The starting design is a 64-residue minibinder modelled against a gamma carbonic anhydrase family protein from Coxiella burnetii.

Target sequence: MLCLRLKWANWFGRKFGINFGLQTIEQFQMLYAFEDREPKLLGDNYFIADSADVIGSVIIHNNVSILPHAVIRADNDVIEIGEGSNVQDGALLHTDPGIPMRVGKGVTIAHRAMLHGCTIGDHSSLP

Starting binder: MRKLRIRVRTLSGKVLFDKESADEEEVKEEAYKAVLASPENLIVSFEYNDGNPLHPLMSIRKPQ

Backbone model:
Amino acid sequence: MLCLRLKWANWFGRKFGINFGLQTIEQFQMLYAFEDREPKLLGDNYFIADSADVIGSVIIHNNVSILPHAVIRADNDVIEIGEGSNVQDGALLHTDPGIPMRVGKGVTIAHRAMLHGCTIGDHSSLP
Amino acid sequence: MRKLRIRVRTLSGKVLFDKESADEEEVKEEAYKAVLASPENLIVSFEYNDGNPLHPLMSIRKPQ
Repeated sequence: MLCLRLKWANWFGRKFGINFGLQTIEQFQMLYAFEDREPKLLGDNYFIADSADVIGSVIIHNNVSILPHAVIRADNDVIEIGEGSNVQDGALLHTDPGIPMRVGKGVTIAHRAMLHGCTIGDHSSLP
Repeated sequence: MRKLRIRVRTLSGKVLFDKESADEEEVKEEAYKAVLASPENLIVSFEYNDGNPLHPLMSIRKPQ
């Protein structure tokens, strides 16, 4: 079943996805701000699956992939995902106040991994 | 009735459109035209004035 967030995305996405045959929009992704915490995209080459939830102060560097049903929720502090990293299907990244999460470059965060308030070095692979 | 604010910005934060209206379909249509008129990749934000802290953002990639 579609959640209310997917209903919003489908409603707006149909409007923006139907460009009267002019092909003026290549792709769109739904993200979320939480209060004054907004996602920041630091490059122009990334992939964020439609079913992924990116919420709050998430910093996404170039060449990052966020796969289906991943949840990245930076509603309490910053979550930074370094260049070339991927967050695989169903992984959950969350942090607490005062404990930012930093994921280094070229990191693989495996399917359904749960990470909470930690720093991950470059080129790591987590379960 | 609640109002919907829509802002259309470039990735660098330059504001191309910013309007709030109780006529949600009107402000959506106007924002849509602003999106179509820009060749740049964009962030579109949607904020109701109902106290909900969670606000949808749409990241839009334009063709080369």

The binder's fourth strand pairs through backbone hydrogen bonds with target residues E26 to A33. Its first helix and third strand cover a target helix bearing W8, W11, F12, K15 and F16. All structures and binding effects here are computed, not measured. Each trial edits the running best, initially this design.

Trial 1 makes F46->W in the third strand, where phenylalanine packs on target F12. The edit is predicted to be tolerated, with no clear gain, and is not kept. The larger ring also reaches target W8 and W11, so there appears to be room for it.

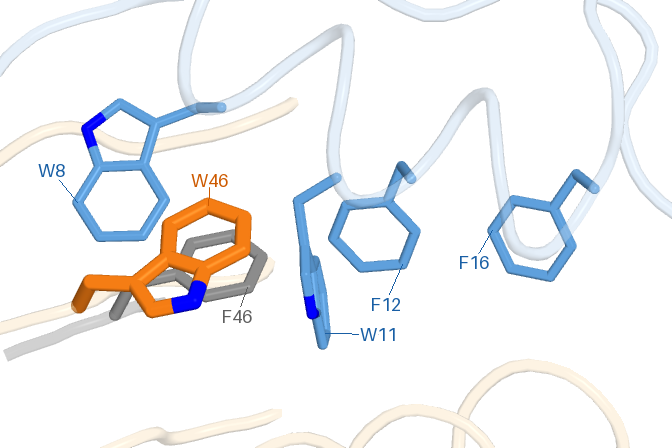
F46->W beside target W8, W11, F12 and F16, with the old side chain gray, the new one orange and the target blue. Throughout, dashed lines are the polar contacts of just the one model drawn; the discussion ignores those that don't recur across predictions.

Trial 2 makes K28->Y in the first helix, where lysine lies against target W11. Predicted binding is essentially unchanged, and the edit is dropped. Tyrosine adds target W8, but the extra aromatic contact brings no evident benefit.

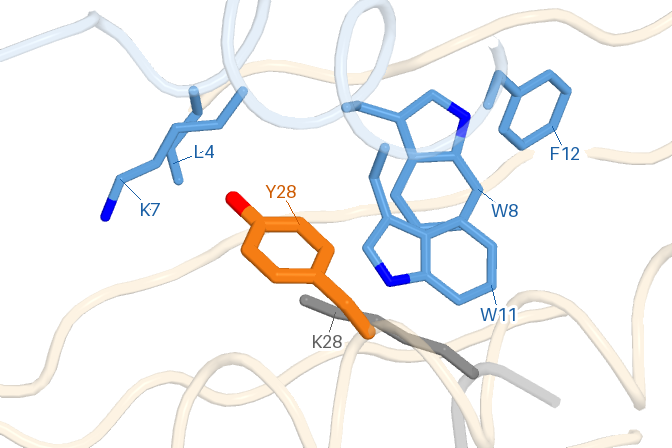
K28->Y near target W8, W11 and F12.

Trial 3 makes S59->H in the fourth strand, where serine pairs with the backbone of target Q29 and hydrogen-bonds to target Y46. This is predicted to strengthen binding and becomes the running best. Histidine keeps the pairing and trades the Y46 bond for packing on target L41, probably because its ring reaches hydrophobic surface that serine cannot.

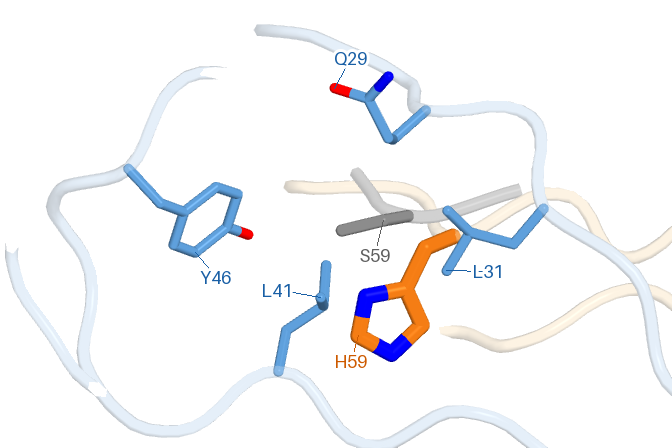
S59->H among target Q29, L31, L41 and Y46.

Trial 4 combines S38->A + I60->L + R61->P. Loop residue S38 has no lasting contact, I60 packs on target F16 and I25, and R61 pairs with the backbone of target E26 and Q27. The variant is expected to be a weaker binder and is set aside. A38 stays uninvolved, L60 exchanges target I25 for F28, and P61 loses contact. Proline lacks a backbone NH and plausibly interrupts the pairing, though its effect is not isolated.

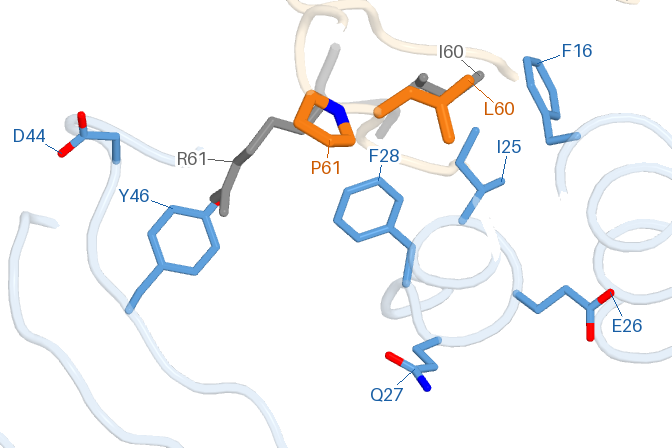
I60->L + R61->P beside target F16, I25, E26, Q27 and F28.

Trial 5 tests V35->P + L57->R. Helical V35 touches target F16, while L57 pairs with target L31 and packs on L31, A33 and E38. The pair is predicted to be severely damaging and is discarded. No reliable bound arrangement emerges; proline may distort the helix, or arginine may fit poorly against nonpolar neighbours.

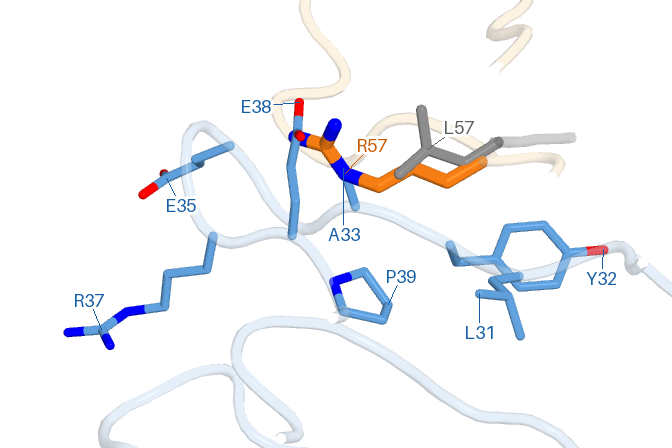
L57->R overlaid on the earlier pose, near target L31, A33 and E38.

Trial 6 makes L36->Y at a first-helix position without persistent target contact. Binding is predicted to weaken greatly, so leucine stays. The model cannot place the variant with confidence, and the contacts do not explain why.

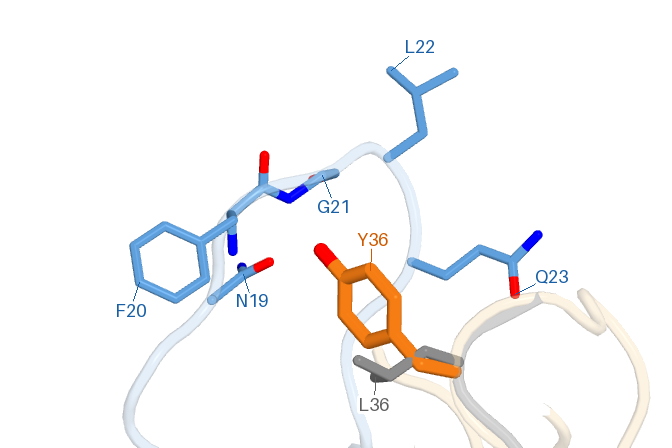
L36->Y overlaid on the earlier pose, near target N19, F20 and L22.

Trial 7 combines Y32->F + P63->K. The binder's helical Y32 packs on target W11, F12, K15 and F16 and hydrogen-bonds to the K15 backbone; P63, in the tail, touches target T24 and E26. The pair is predicted to be advantageous and is carried forward. F32 retains the packing without the hydroxyl. K63 adds target Q23 and I25 and a backbone hydrogen bond with T24. Longer strand pairing is a plausible reason, but either edit could contribute.

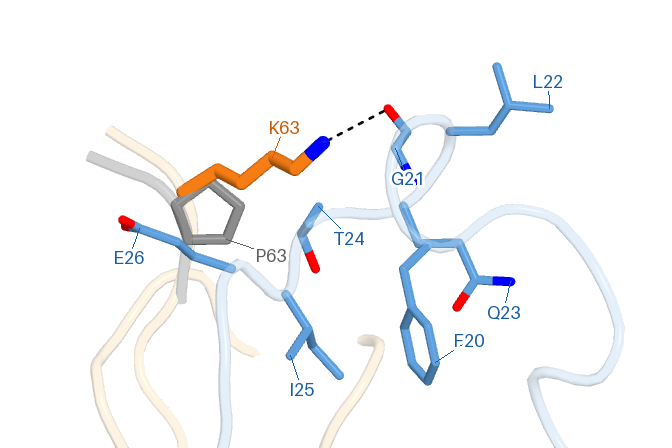
P63->K along target Q23, T24, I25 and E26.

Trial 8 tests R9->Y + P53->W + K62->N. First-strand R9 forms a salt bridge with target E38, loop residue P53 packs on target F34 and E35 and bonds to the E35 backbone, and K62 rests on target T24 and I25. A much weaker binder is expected, and the edits are dropped. No dependable pose remains. Lost charge, added bulk or the shorter side chain at 62 could each be responsible.

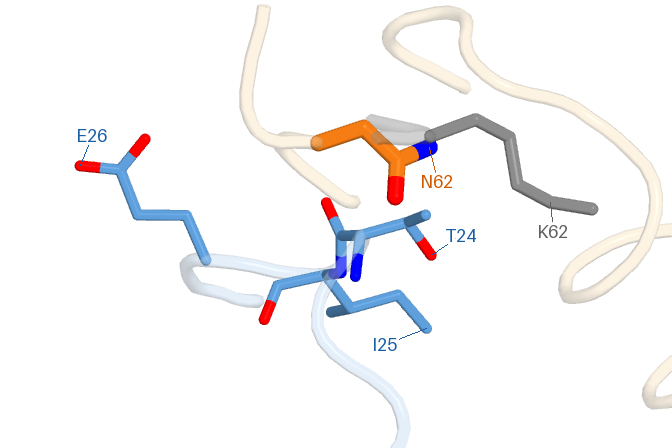
K62->N beside target T24, I25 and E26.

Trial 9 makes P53->L + L54->Y, where the fourth strand begins. P53 meets target F34 and E35, and L54 packs on target Y32. The combination is predicted to weaken binding sharply and is not kept. Its placement is uncertain, perhaps because the loop loses proline's rigidity or tyrosine crowds the strand's entry.

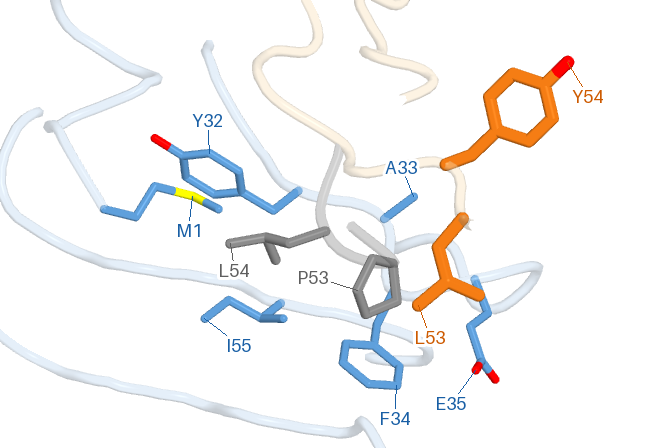
P53->L + L54->Y overlaid on the earlier pose, near target Y32, F34 and E35.

Trial 10 makes P56->N in the fourth strand, where proline packs on target L4, W8 and Y32. The edit is predicted to be highly damaging, leaving the running best unchanged. The binder shifts, N56 finds no stable partner, and L57 loses its packing on target Y32 and A33. In this sequence, asparagine apparently fails to replace proline's nonpolar contacts.

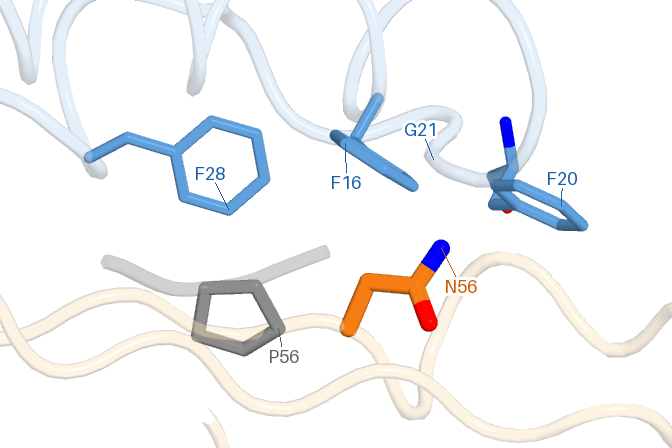
P56->N with the old binder overlaid on the new pose, showing target F16, F20, G21 and F28.

Trial 11 combines E29->V + I60->R + R61->Q. Helical E29 forms a salt bridge with target K15, I60 packs on target I25, and R61 pairs with target E26 and Q27 and bonds to the D44 backbone. The variant is expected to be a far weaker binder and is discarded. The pose moves: V29 only grazes target W11, R60 meets target F28 and forms a salt bridge with E26, and Q61 keeps only the Q27 pairing. The new charge pair seems insufficient to offset the losses.

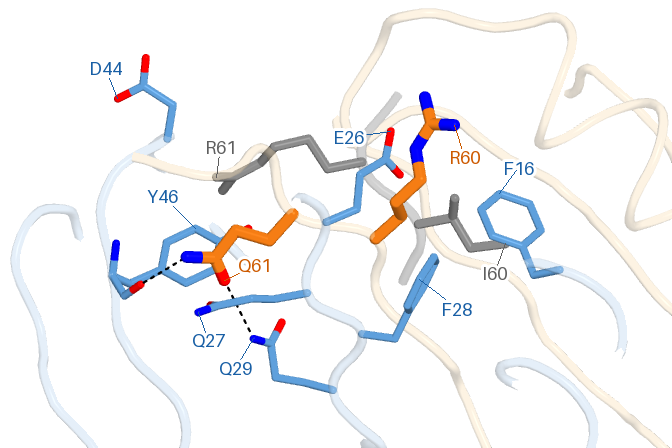
I60->R + R61->Q near target E26, Q27, F28 and D44.

Trial 12 tests R9->K + K28->M + P56->N. R9 pairs with the charge of target E38, K28 lies on target W8 and W11, and P56 touches target L4, W8 and Y32. Together they are predicted to strengthen binding, giving a new running best. K9 keeps the salt bridge and M28 both tryptophan contacts. N56 now packs on target R5 and W8, hydrogen-bonding to W8 and the R5 backbone. Given trial 10, its effect evidently depends on the accompanying edits. Uncharged methionine may suit the tryptophans and help hold the pose, but no edit can be credited alone.

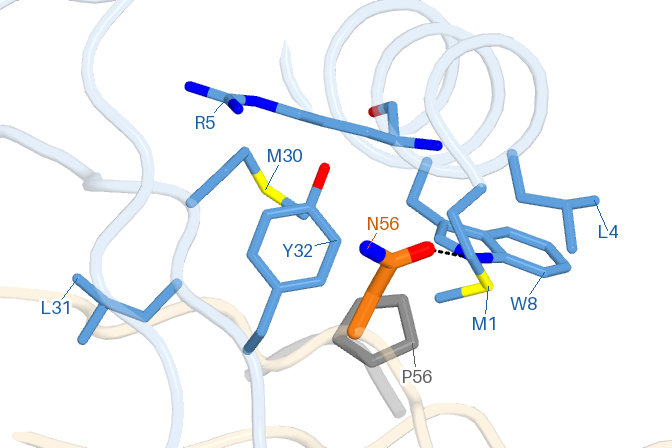
P56->N among target L4, R5, W8 and Y32.

Trial 13 combines E24->D + L36->V + K62->R. Helical E24 forms a salt bridge with target K7, L36 has no lasting contact, and K62 packs on target T24 and I25. Though conservative, the set is predicted to be very damaging and is dropped. No convincing complex forms. Shorter aspartate may miss K7, or valine may suit the helix less well.

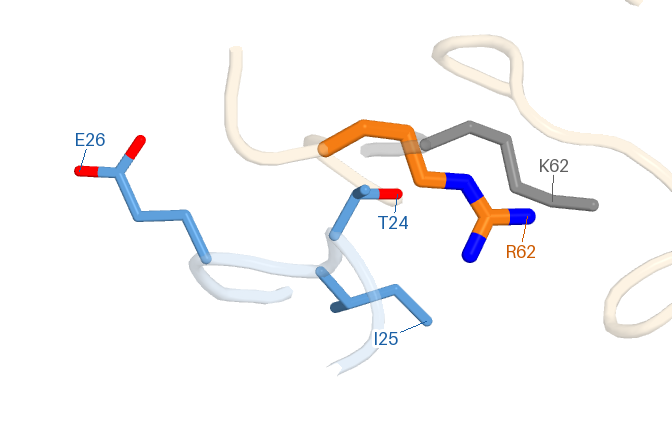
K62->R beside target T24, I25 and E26.

Trial 14 makes E25->L in the first helix, where glutamate packs on target W11 and hydrogen-bonds to it. Binding is predicted to weaken markedly, so glutamate stays. The variant has no reliable pose. Leucine cannot accept a hydrogen bond from the indole NH, which suggests that this polar contact helps position the helix.

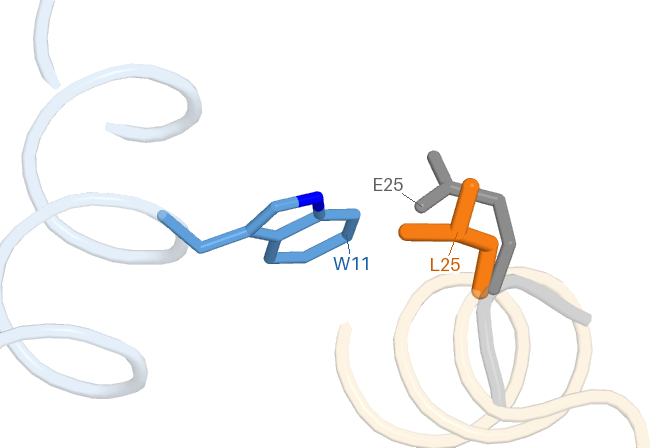
E25->L overlaid on the earlier pose, beside target W11.

Trial 15 tests P53->N + M58->A + H59->R. P53 meets target F34 and E35, M58 packs among target F12, F16, F28 and M30, and H59 pairs with target Q29 and touches L41. The variant is expected to be a much weaker binder and is not kept. Its binding position is unresolved. Alanine probably leaves a gap in the hydrophobic cluster, although the other edits may share the cost.

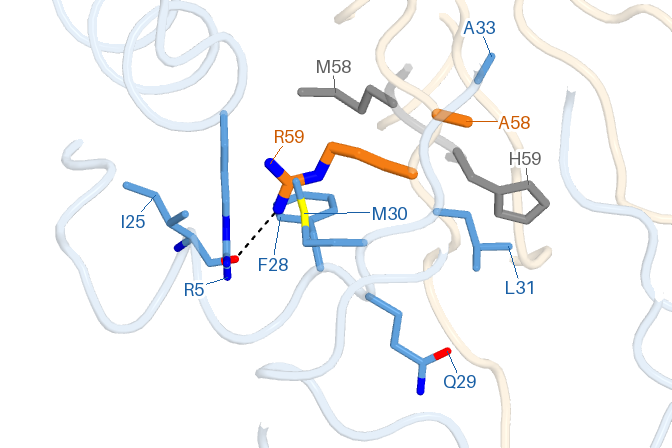
M58->A + H59->R near target F28, Q29, M30 and L31.

Trial 16 makes L57->S, where leucine pairs with target L31 and packs on L31, Y32, A33 and E38. This is predicted to weaken binding, and leucine is retained. Serine preserves the backbone bond but loses packing on target L31 and E38, suggesting that nonpolar bulk matters beyond the pairing itself.

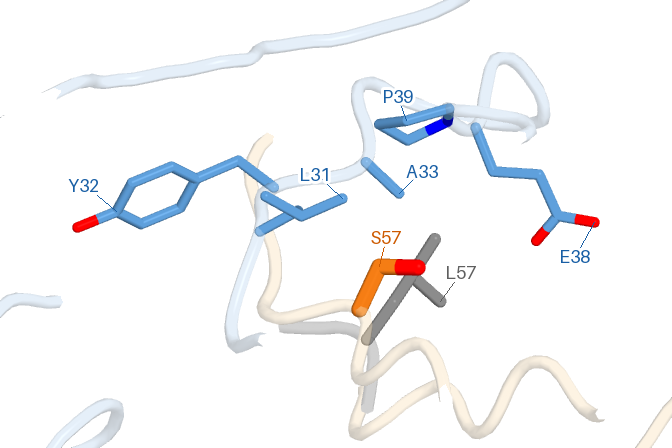
L57->S among target L31, Y32, A33 and E38.

Trial 17 combines F32->A + P53->R + K63->L. F32 covers target W11, F12, K15 and F16, P53 meets target F34 and E35, and K63 lies along target T24 to E26. The set is predicted to be damaging and is discarded. A32 merely brushes target F12 and F16, while R53 keeps proline's contacts and adds a salt bridge with target E35, and L63 keeps the T24 backbone bond. Lost aromatic packing is the likeliest cause, though it is not tested alone.

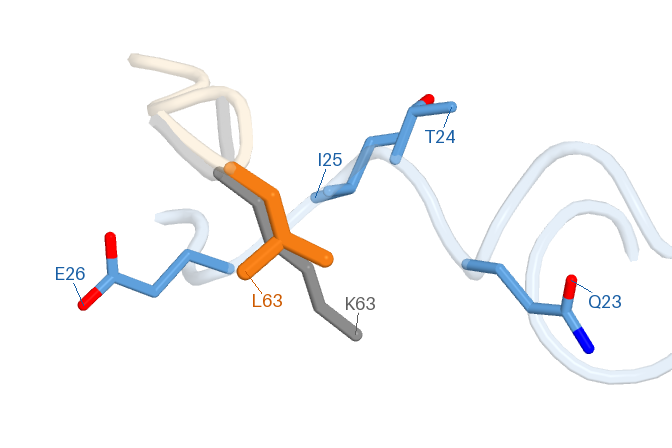
K63->L along target Q23, T24, I25 and E26.

The best design overall comes from trial 12 and carries R9->K + K28->M + Y32->F + P56->N + S59->H + P63->K. It is expected to be a far stronger binder than the start, with a confidently modelled interface.

Final binder: MRKLRIRVKTLSGKVLFDKESADEEEVMEEAFKAVLASPENLIVSFEYNDGNPLHNLMHIRKKQ

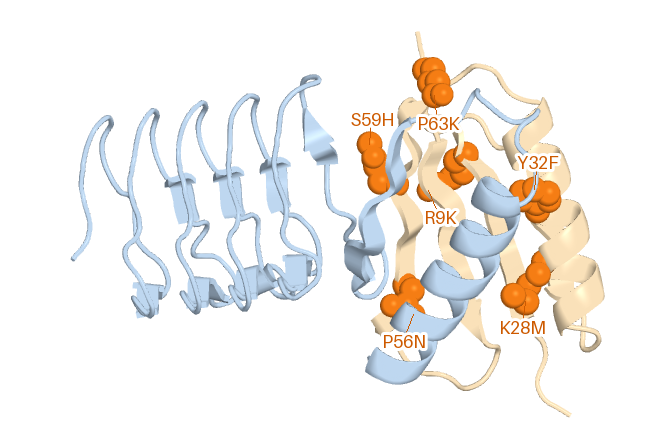
The final complex, with the target pale blue, the binder pale orange and the changed side chains as orange spheres.

For this target, the predictions favor unbroken backbone pairing from binder position 53 to 63, spanning target E35 to T24. Along it they favor leucine at 57 against target L31 and histidine at 59 against target L41, both supported by single edits. Combined edits suggest keeping methionine at 58 and an aromatic ring at 32 against target F12 and F16. Target W11 appears to want a hydrogen-bond acceptor at binder position 25. The best design also holds salt bridges from binder K9, E24, E29 and R61 to target E38, K7, K15 and E26, respectively, though none is tested alone. Asparagine at 56 is favored only alongside K9 and M28.

Larger aromatics at 28 or 46 bring no predicted gain. The predictions disfavor tyrosine at 36 and, less certainly, proline at 35 or 61, trimming the large hydrophobic side chains, and replacing P53, which is only ever changed along with other residues.